Q: The target is a bacterial ribosomal protein L7Ae family protein, with the sequence: MSKGKHIPLRTCIGCGEKKPKRELLRIVRTEDNSISYDPKGKASGRGTYICPKKECLELAIKKKAFSYALKCEISRESLERLKEELEKEITRRGEMVV

The starting minibinder is: DNNDENKVWLLIGFRLTNSKGEIKIIPLDILADSPDDFSKKDIKEIAEFLAQLYKELHNAKEVKYYVKGVVKLKDLDEHKEEVEELLQ

Here is the predicted structure of the unmutated complex.
Amino acid sequence: MSKGKHIPLRTCIGCGEKKPKRELLRIVRTEDNSISYDPKGKASGRGTYICPKKECLELAIKKKAFSYALKCEISRESLERLKEELEKEITRRGEMVV
Amino acid sequence: DNNDENKVWLLIGFRLTNSKGEIKIIPLDILADSPDDFSKKDIKEIAEFLAQLYKELHNAKEVKYYVKGVVKLKDLDEHKEEVEELLQ
Repeated sequence: MSKGKHIPLRTCIGCGEKKPKRELLRIVRTEDNSISYDPKGKASGRGTYICPKKECLELAIKKKAFSYALKCEISRESLERLKEELEKEITRRGEMVV
Repeated sequence: DNNDENKVWLLIGFRLTNSKGEIKIIPLDILADSPDDFSKKDIKEIAEFLAQLYKELHNAKEVKYYVKGVVKLKDLDEHKEEVEELLQ
């Protein structure tokens, strides 16, 4: 029995598409009920994923998808900090594409 | 990878049908540290909200969902396949 190649797939909470985990951005709720971007994928807590695309991020924020998926009320200030951090990462990944 | 071995996933499948009768299946996984992170009330709230979200996002005529439950990493891919087959 050969060891199959395992590519971990996760589902974007915004658009619902399955993609390799490394292609997605992980958002996590920490034990203190705060929400943050988890760039290494190692943070403890309930987490969800989105595509690194403005459309998926804006949809998730507008519809409060993170709050529902992570069972976390998010202050406006915290949500804006998260949005800014993710937008920087989305831009950074877009600049790496030729 | 090694930290993921002790974690669990809430797995909910969504079946979206558009006005042309085309079907889209979304096997959504939400990661947690333990099964205790997901009460039945939490699961229902998440599923109901996401069903409405996906209905709007994909312009679906109908959305149904199936809660598989909380599964371990080693079983996640197999359970996703089961959910996708069930929702066909």

A: All structures and outcomes discussed here are computed predictions, plausible but not verified by measurement.

Q: What does L76K do, in the binder's second helix?

A: It is predicted to weaken binding, so the start remains the running best. Binder Leu76 only grazes target Arg10, and with lysine the model cannot place the binder reliably. Repulsion between the two positive charges is a possible cause.

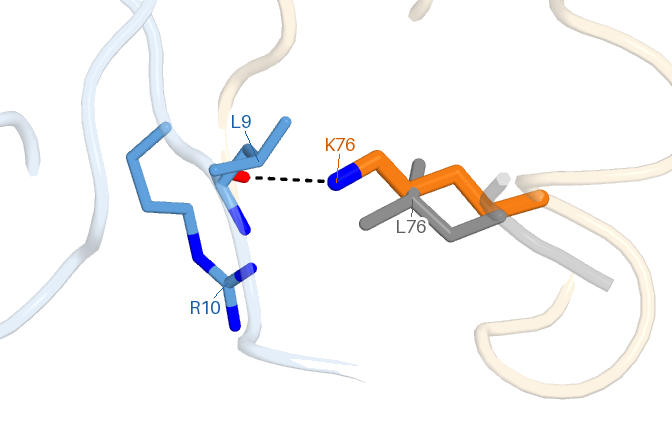
L76K beside target Leu9 and Arg10, with the old side chain gray, the new one orange and target residues blue. The close-ups each come from a single predicted structure, whose polar contacts are dashed; the text goes by what most predictions agree on, which may be fewer bonds.

Q: What about D29P+Y54F+E56W+L57K, spanning the second strand and first helix?

A: That candidate is a large predicted loss and is dropped. Beforehand, binder Asp29 pairs with target Arg10 and hydrogen-bonds to the Thr11 backbone. Binder Tyr54, Glu56 and Leu57 engage target Ile13, Lys63 and Leu59, respectively. Afterwards, no dependable pose emerges. Proline may distort the strand, but no single edit can be blamed.

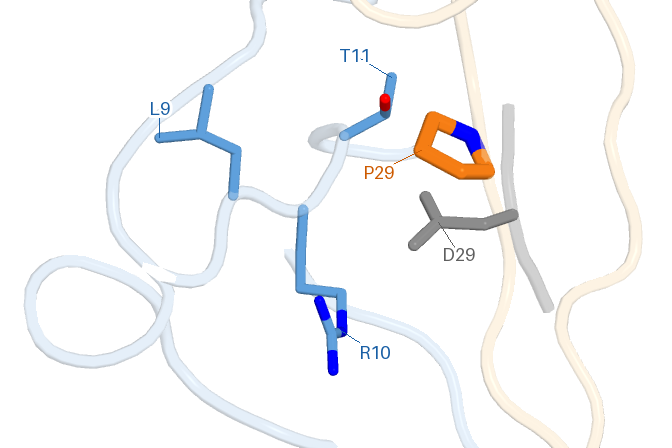
D29P near target Leu9, Arg10 and Thr11, with the variant laid onto the earlier pose.

Q: How does L31E fare, in the second strand?

A: It is expected to enhance affinity greatly and becomes the running best. Leucine offers just a backbone hydrogen bond with target Gly47. Glutamate keeps that, forms salt bridges with target Arg10 and Arg26, and lies against target Tyr49, hydrogen-bonding to it. An acid apparently suits this basic patch well enough to outweigh the salt bridges that binder Asp29 and Asp42 lose with target Arg10 and Lys71.

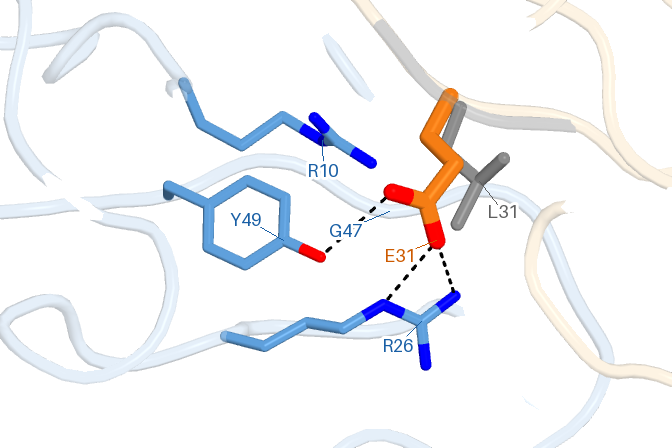
L31E among target Arg10, Arg26, Gly47 and Tyr49.

Q: And Y54M, in the first helix?

A: It is predicted to be neutral and is not kept. Binder Tyr54 rests on target Ile13 and hydrogen-bonds to its backbone, whereas methionine hardly reaches it. That bond seems dispensable, or is offset by changes such as binder Asp42 pairing again with target Lys71.

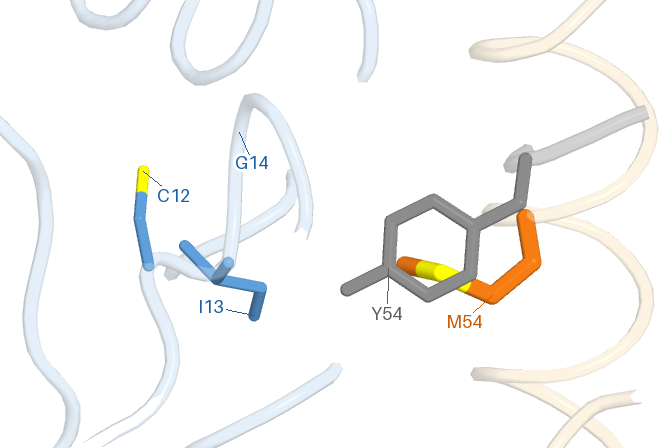
Y54M beside target Cys12, Ile13 and Gly14.

Q: What happens with K7W, in the binder's opening loop?

A: The candidate is less likely to bind, by the model, so lysine stays. Tryptophan replaces a positive charge near target Arg26 with direct packing, which looks favorable locally. However, binder Asp4 and Asp77 lose their links to target Arg10 and His6, while binder Asp37 gains salt bridges. These mixed changes do not clearly explain the loss.

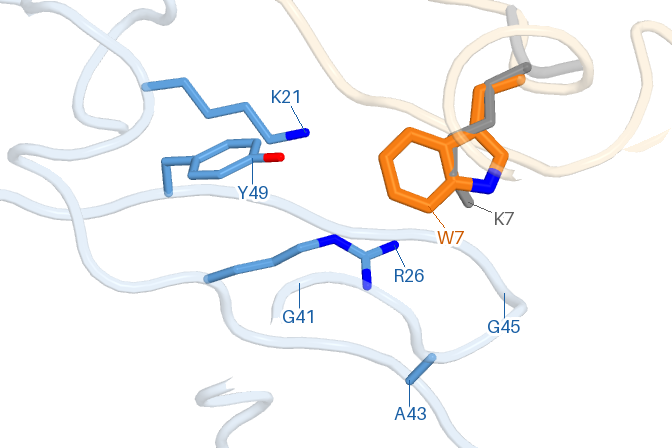
K7W with nearby target residues, including Lys21, Arg26 and Tyr49.

Q: How about A32F, in the second strand?

A: It is predicted to be strongly deleterious and is discarded. Alanine sits lightly against target Gly45 and Arg46. Phenylalanine presses on that arginine, which loses its packing with binder Ile30 and its salt bridge with binder Asp42. The ring probably crowds a site that needs a small residue.

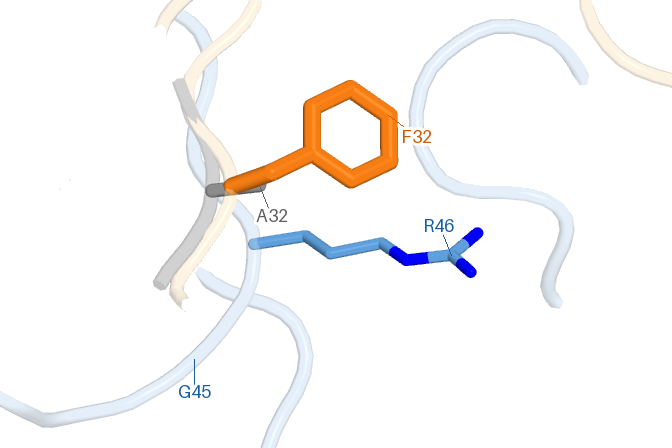
A32F next to target Gly45 and Arg46.

Q: What does the charge reversal E82K do, in the second helix?

A: Predicted binding is about the same, and the running best stands. Neither side chain makes lasting contact with the target, which may be why charge matters little here.

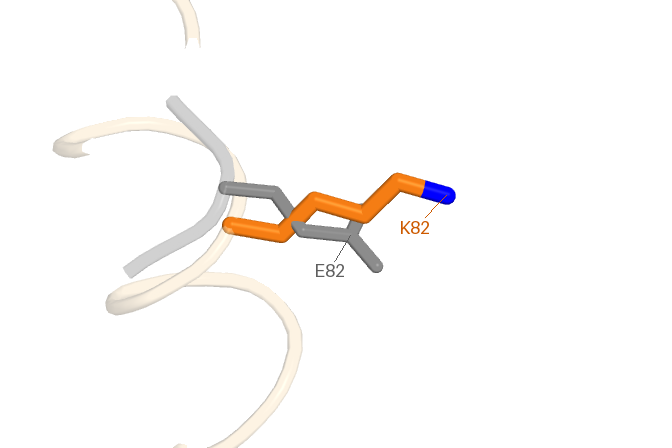
E82K, with no target residue close enough to draw.

Q: And N2P, in the opening loop?

A: This edit is also predicted to be neutral and is left out. Neither asparagine nor proline engages the target steadily. Binder Phe49 and Asp77 lose contact with target Lys64 and His6, at no evident cost.

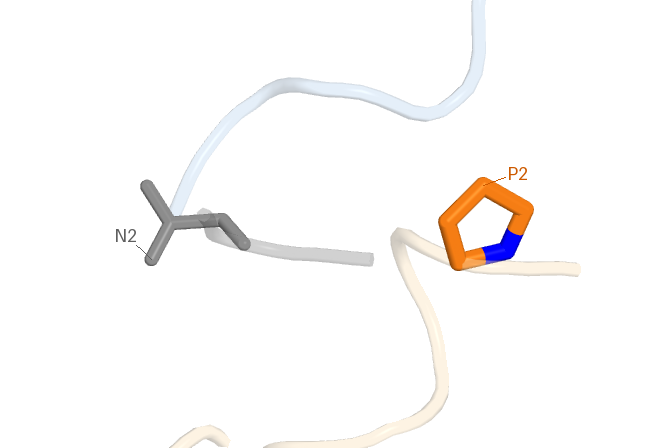
N2P, with the old binder laid onto the new pose and no target residue near enough to show.

Q: What comes of L50N, in the first helix?

A: It is expected to reduce affinity sharply and is rejected. Binder Leu50 nestles against target Ile13, which asparagine scarcely meets, and binder Glu31 loses its salt bridge with target Arg10. A polar amide is probably a poor match for this hydrophobic surface.

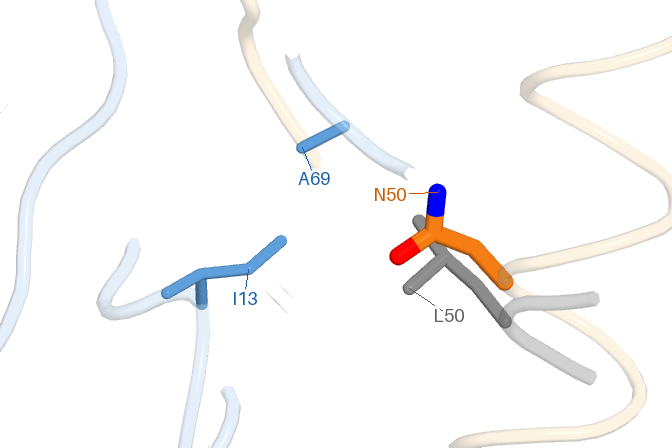
L50N near target Ile13 and Ala69.

Q: How does D29S do, in the second strand?

A: A large predicted loss follows, so aspartate stays. Binder Asp29 lies along target Arg10 and hydrogen-bonds to Thr11, including its backbone, while the shorter serine only brushes Thr11. Binder Glu31 and Asp42 also lose salt bridges with target Arg10 and Arg46. Aspartate may hold the strand in position for other contacts.

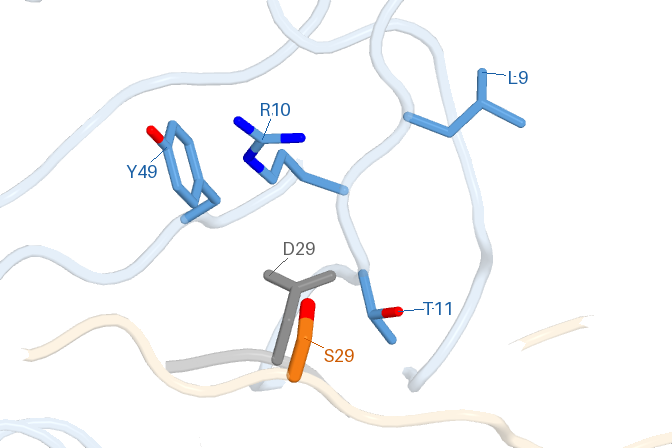
D29S beside target Leu9, Arg10, Thr11 and Tyr49.

Q: What about L50F, back in the first helix?

A: It is predicted to strengthen binding and joins L31E in the running best. Phenylalanine keeps leucine's contact with target Ile13 and extends to Ala65 and Ala69 on a target helix, with some reshuffling of neighboring contacts. Together with the asparagine result, this suggests a nonpolar hollow that rewards being filled.

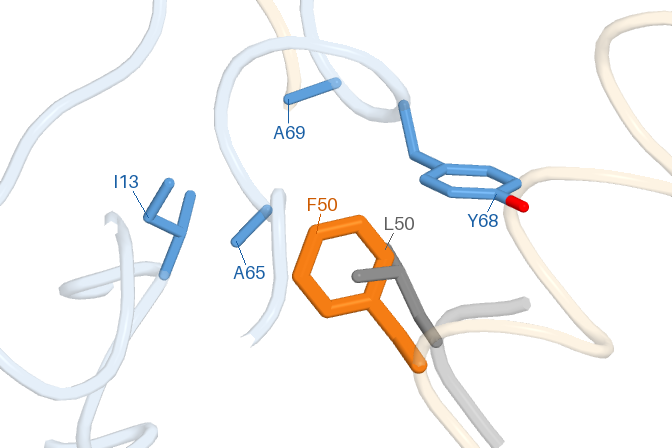
L50F among target Ile13, Ala65, Tyr68 and Ala69.

Q: What is the effect of W9Y+I46T+L53F+L57V, in the first strand and first helix?

A: The combination is predicted to be beneficial, and all four edits enter the running best. Binder Tyr9 leans on target Arg10, as tryptophan does, and adds a hydrogen bond. Binder Thr46, like isoleucine, makes only glancing contact. Binder Phe53 retains target Lys63 and trades Leu59 for Gly14 and Ala65, while binder Val57 keeps target Leu59 but gives up Cys15.

Elsewhere, binder Phe50 shifts from target Ile13 to Tyr68, and binder Glu45 pairs with target Lys71. The helix may sit more snugly with rings against small target residues, but the credit cannot be assigned to one edit.

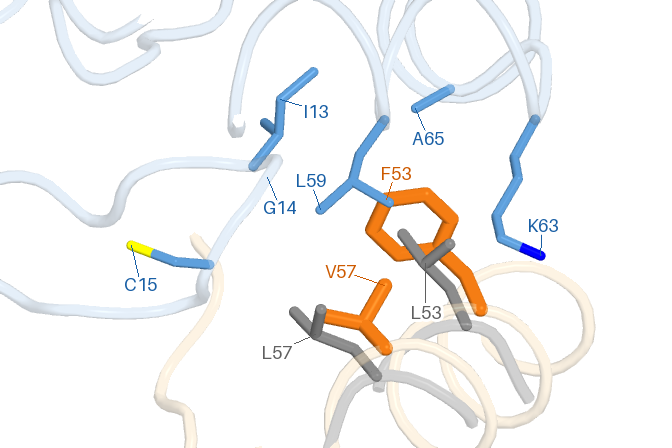
L53F+L57V with target Ile13, Gly14, Cys15, Leu59, Lys63 and Ala65.

Q: And P27T+D37Q+V57S+L73E, spread over the second strand, a loop and both helices?

A: Little change in affinity is expected, and none is carried forward. Binder Thr27 keeps proline's backbone bond to target Thr11 but loses Lys18. Binder Gln37 loses a backbone bond to target Arg46, and binder Ser57 makes only faint contact with target Leu59. Binder Glu73 gains a salt bridge with target Arg10 as binder Glu31 loses its own. Gains and losses may cancel, or each may be small.

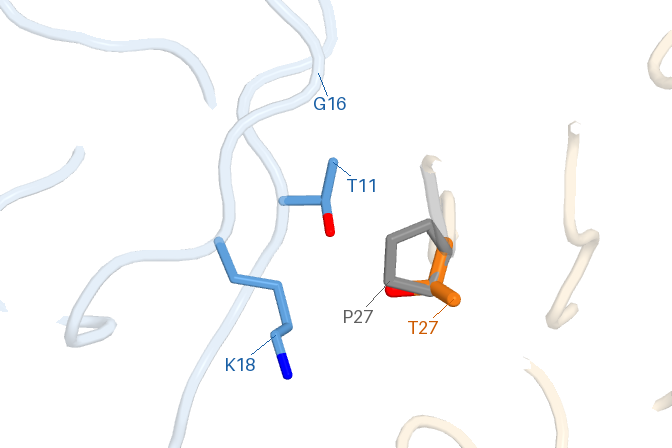
P27T near target Thr11, Gly16 and Lys18.

Q: What does E5Y do, in the opening loop?

A: It is predicted to be neutral, leaving the running best unchanged. Neither glutamate nor tyrosine settles against the target, so the ring seems to have nothing to add.

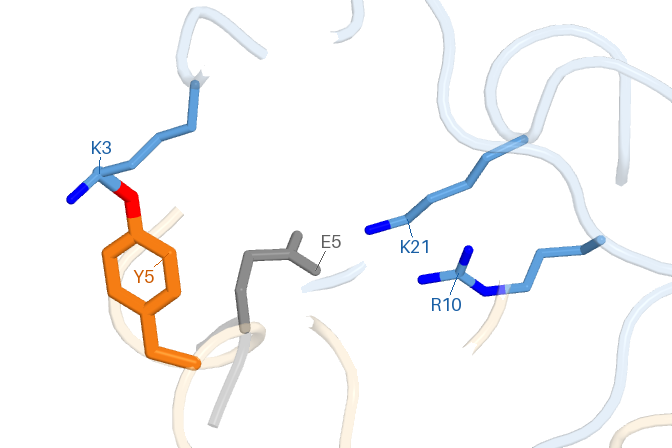
E5Y with target Lys3, Arg10 and Lys21.

Q: How does Y54W fare, in the first helix?

A: The candidate is about as likely to bind, by the model, and tyrosine stays. Tryptophan gives up the hydrogen bond to the target Ile13 backbone but spreads across the target loop from Ile13 to Gly16. As with methionine, a sizable, mostly nonpolar side chain seems sufficient.

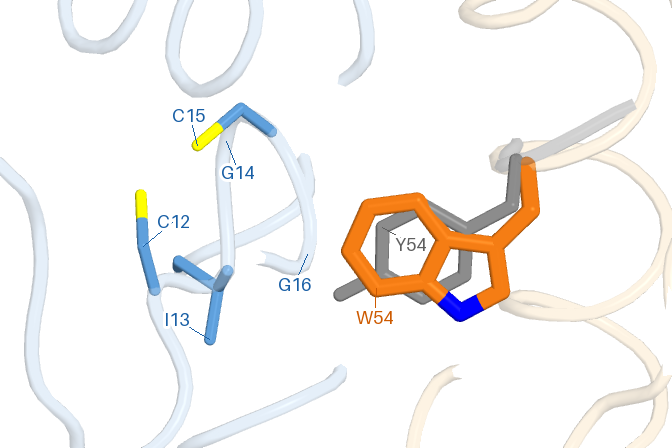
Y54W along target Cys12, Ile13, Gly14, Cys15 and Gly16.

Q: What about its neighbor, F53M?

A: Neither a gain nor a loss is predicted, so phenylalanine remains. Methionine reaches the same target residues, Gly14, Lys63 and Ala65. That suggests hydrophobic reach matters more here than an aromatic ring.

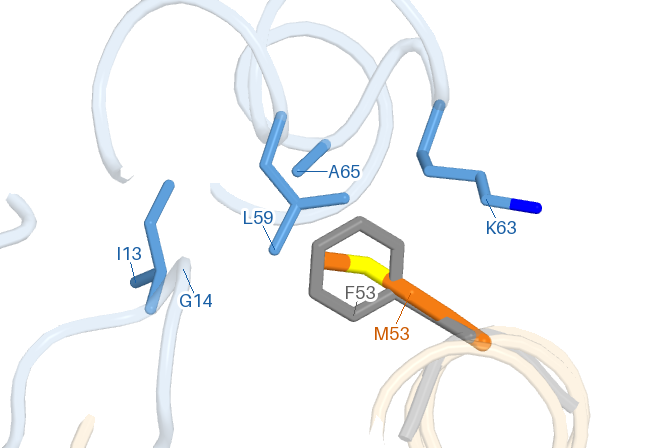
F53M among target Ile13, Gly14, Leu59, Lys63 and Ala65.

Q: And Y9N, in the first strand?

A: It is predicted to be neutral and is not adopted. Asparagine loses tyrosine's packing and hydrogen bond with target Arg10. Meanwhile, binder Asp29 gains a hydrogen bond to target Thr11, and binder Glu31 loses packing with target Tyr49. The contacts of binder position 9 appear to be optional.

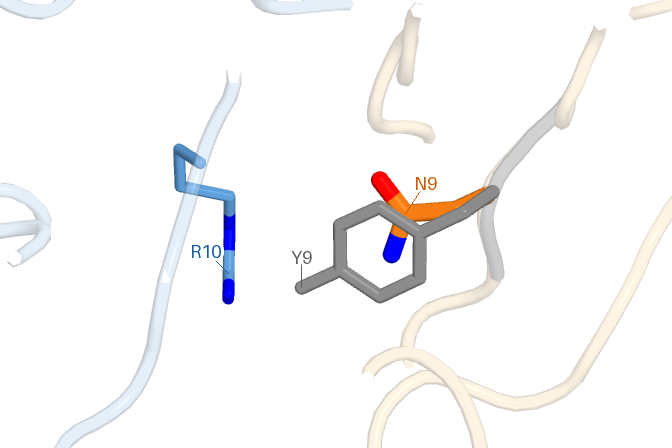
Y9N beside target Arg10.

Q: Which candidate is best overall?

A: The one carrying W9Y+L31E+I46T+L50F+L53F+L57V, a large predicted gain over the start. Its sequence is: DNNDENKVYLLIGFRLTNSKGEIKIIPLDIEADSPDDFSKKDIKETAEFFAQFYKEVHNAKEVKYYVKGVVKLKDLDEHKEEVEELLQ

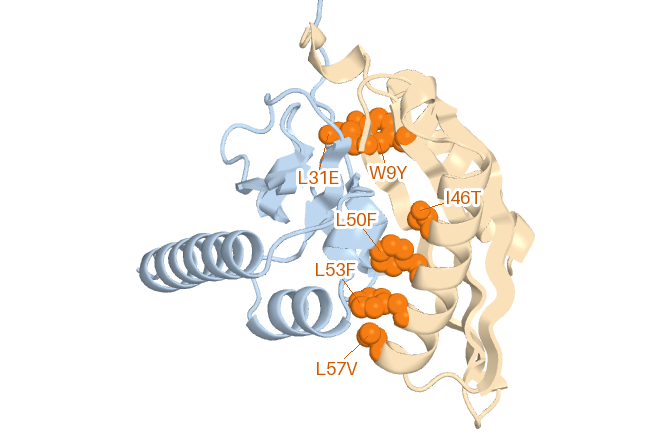
The final complex, with the target pale blue, the binder pale orange and side chains that differ from the start as orange spheres.

Q: What does this target want from a binder?

A: The predictions favor an acidic strand beside a hydrophobic helix face. On the binder's strand, they favor Asp29 bonding to target Thr11, Glu31 reaching target Arg10, Arg26 and Tyr49, and a small residue at position 32 beside target Arg46. On the binder's helix, they favor a large nonpolar residue at position 50, with phenylalanine the best tried, against target Ala65, Tyr68 and Ala69. Binder positions 53 and 54 accept more than one bulky, largely nonpolar side chain, while positions 2, 5, 9 and 82 tolerate the edits tried.

The predictions disfavor serine at binder position 29, bulk at 32, a polar amide at 50, tryptophan at 7, and lysine at 76 near target Arg10.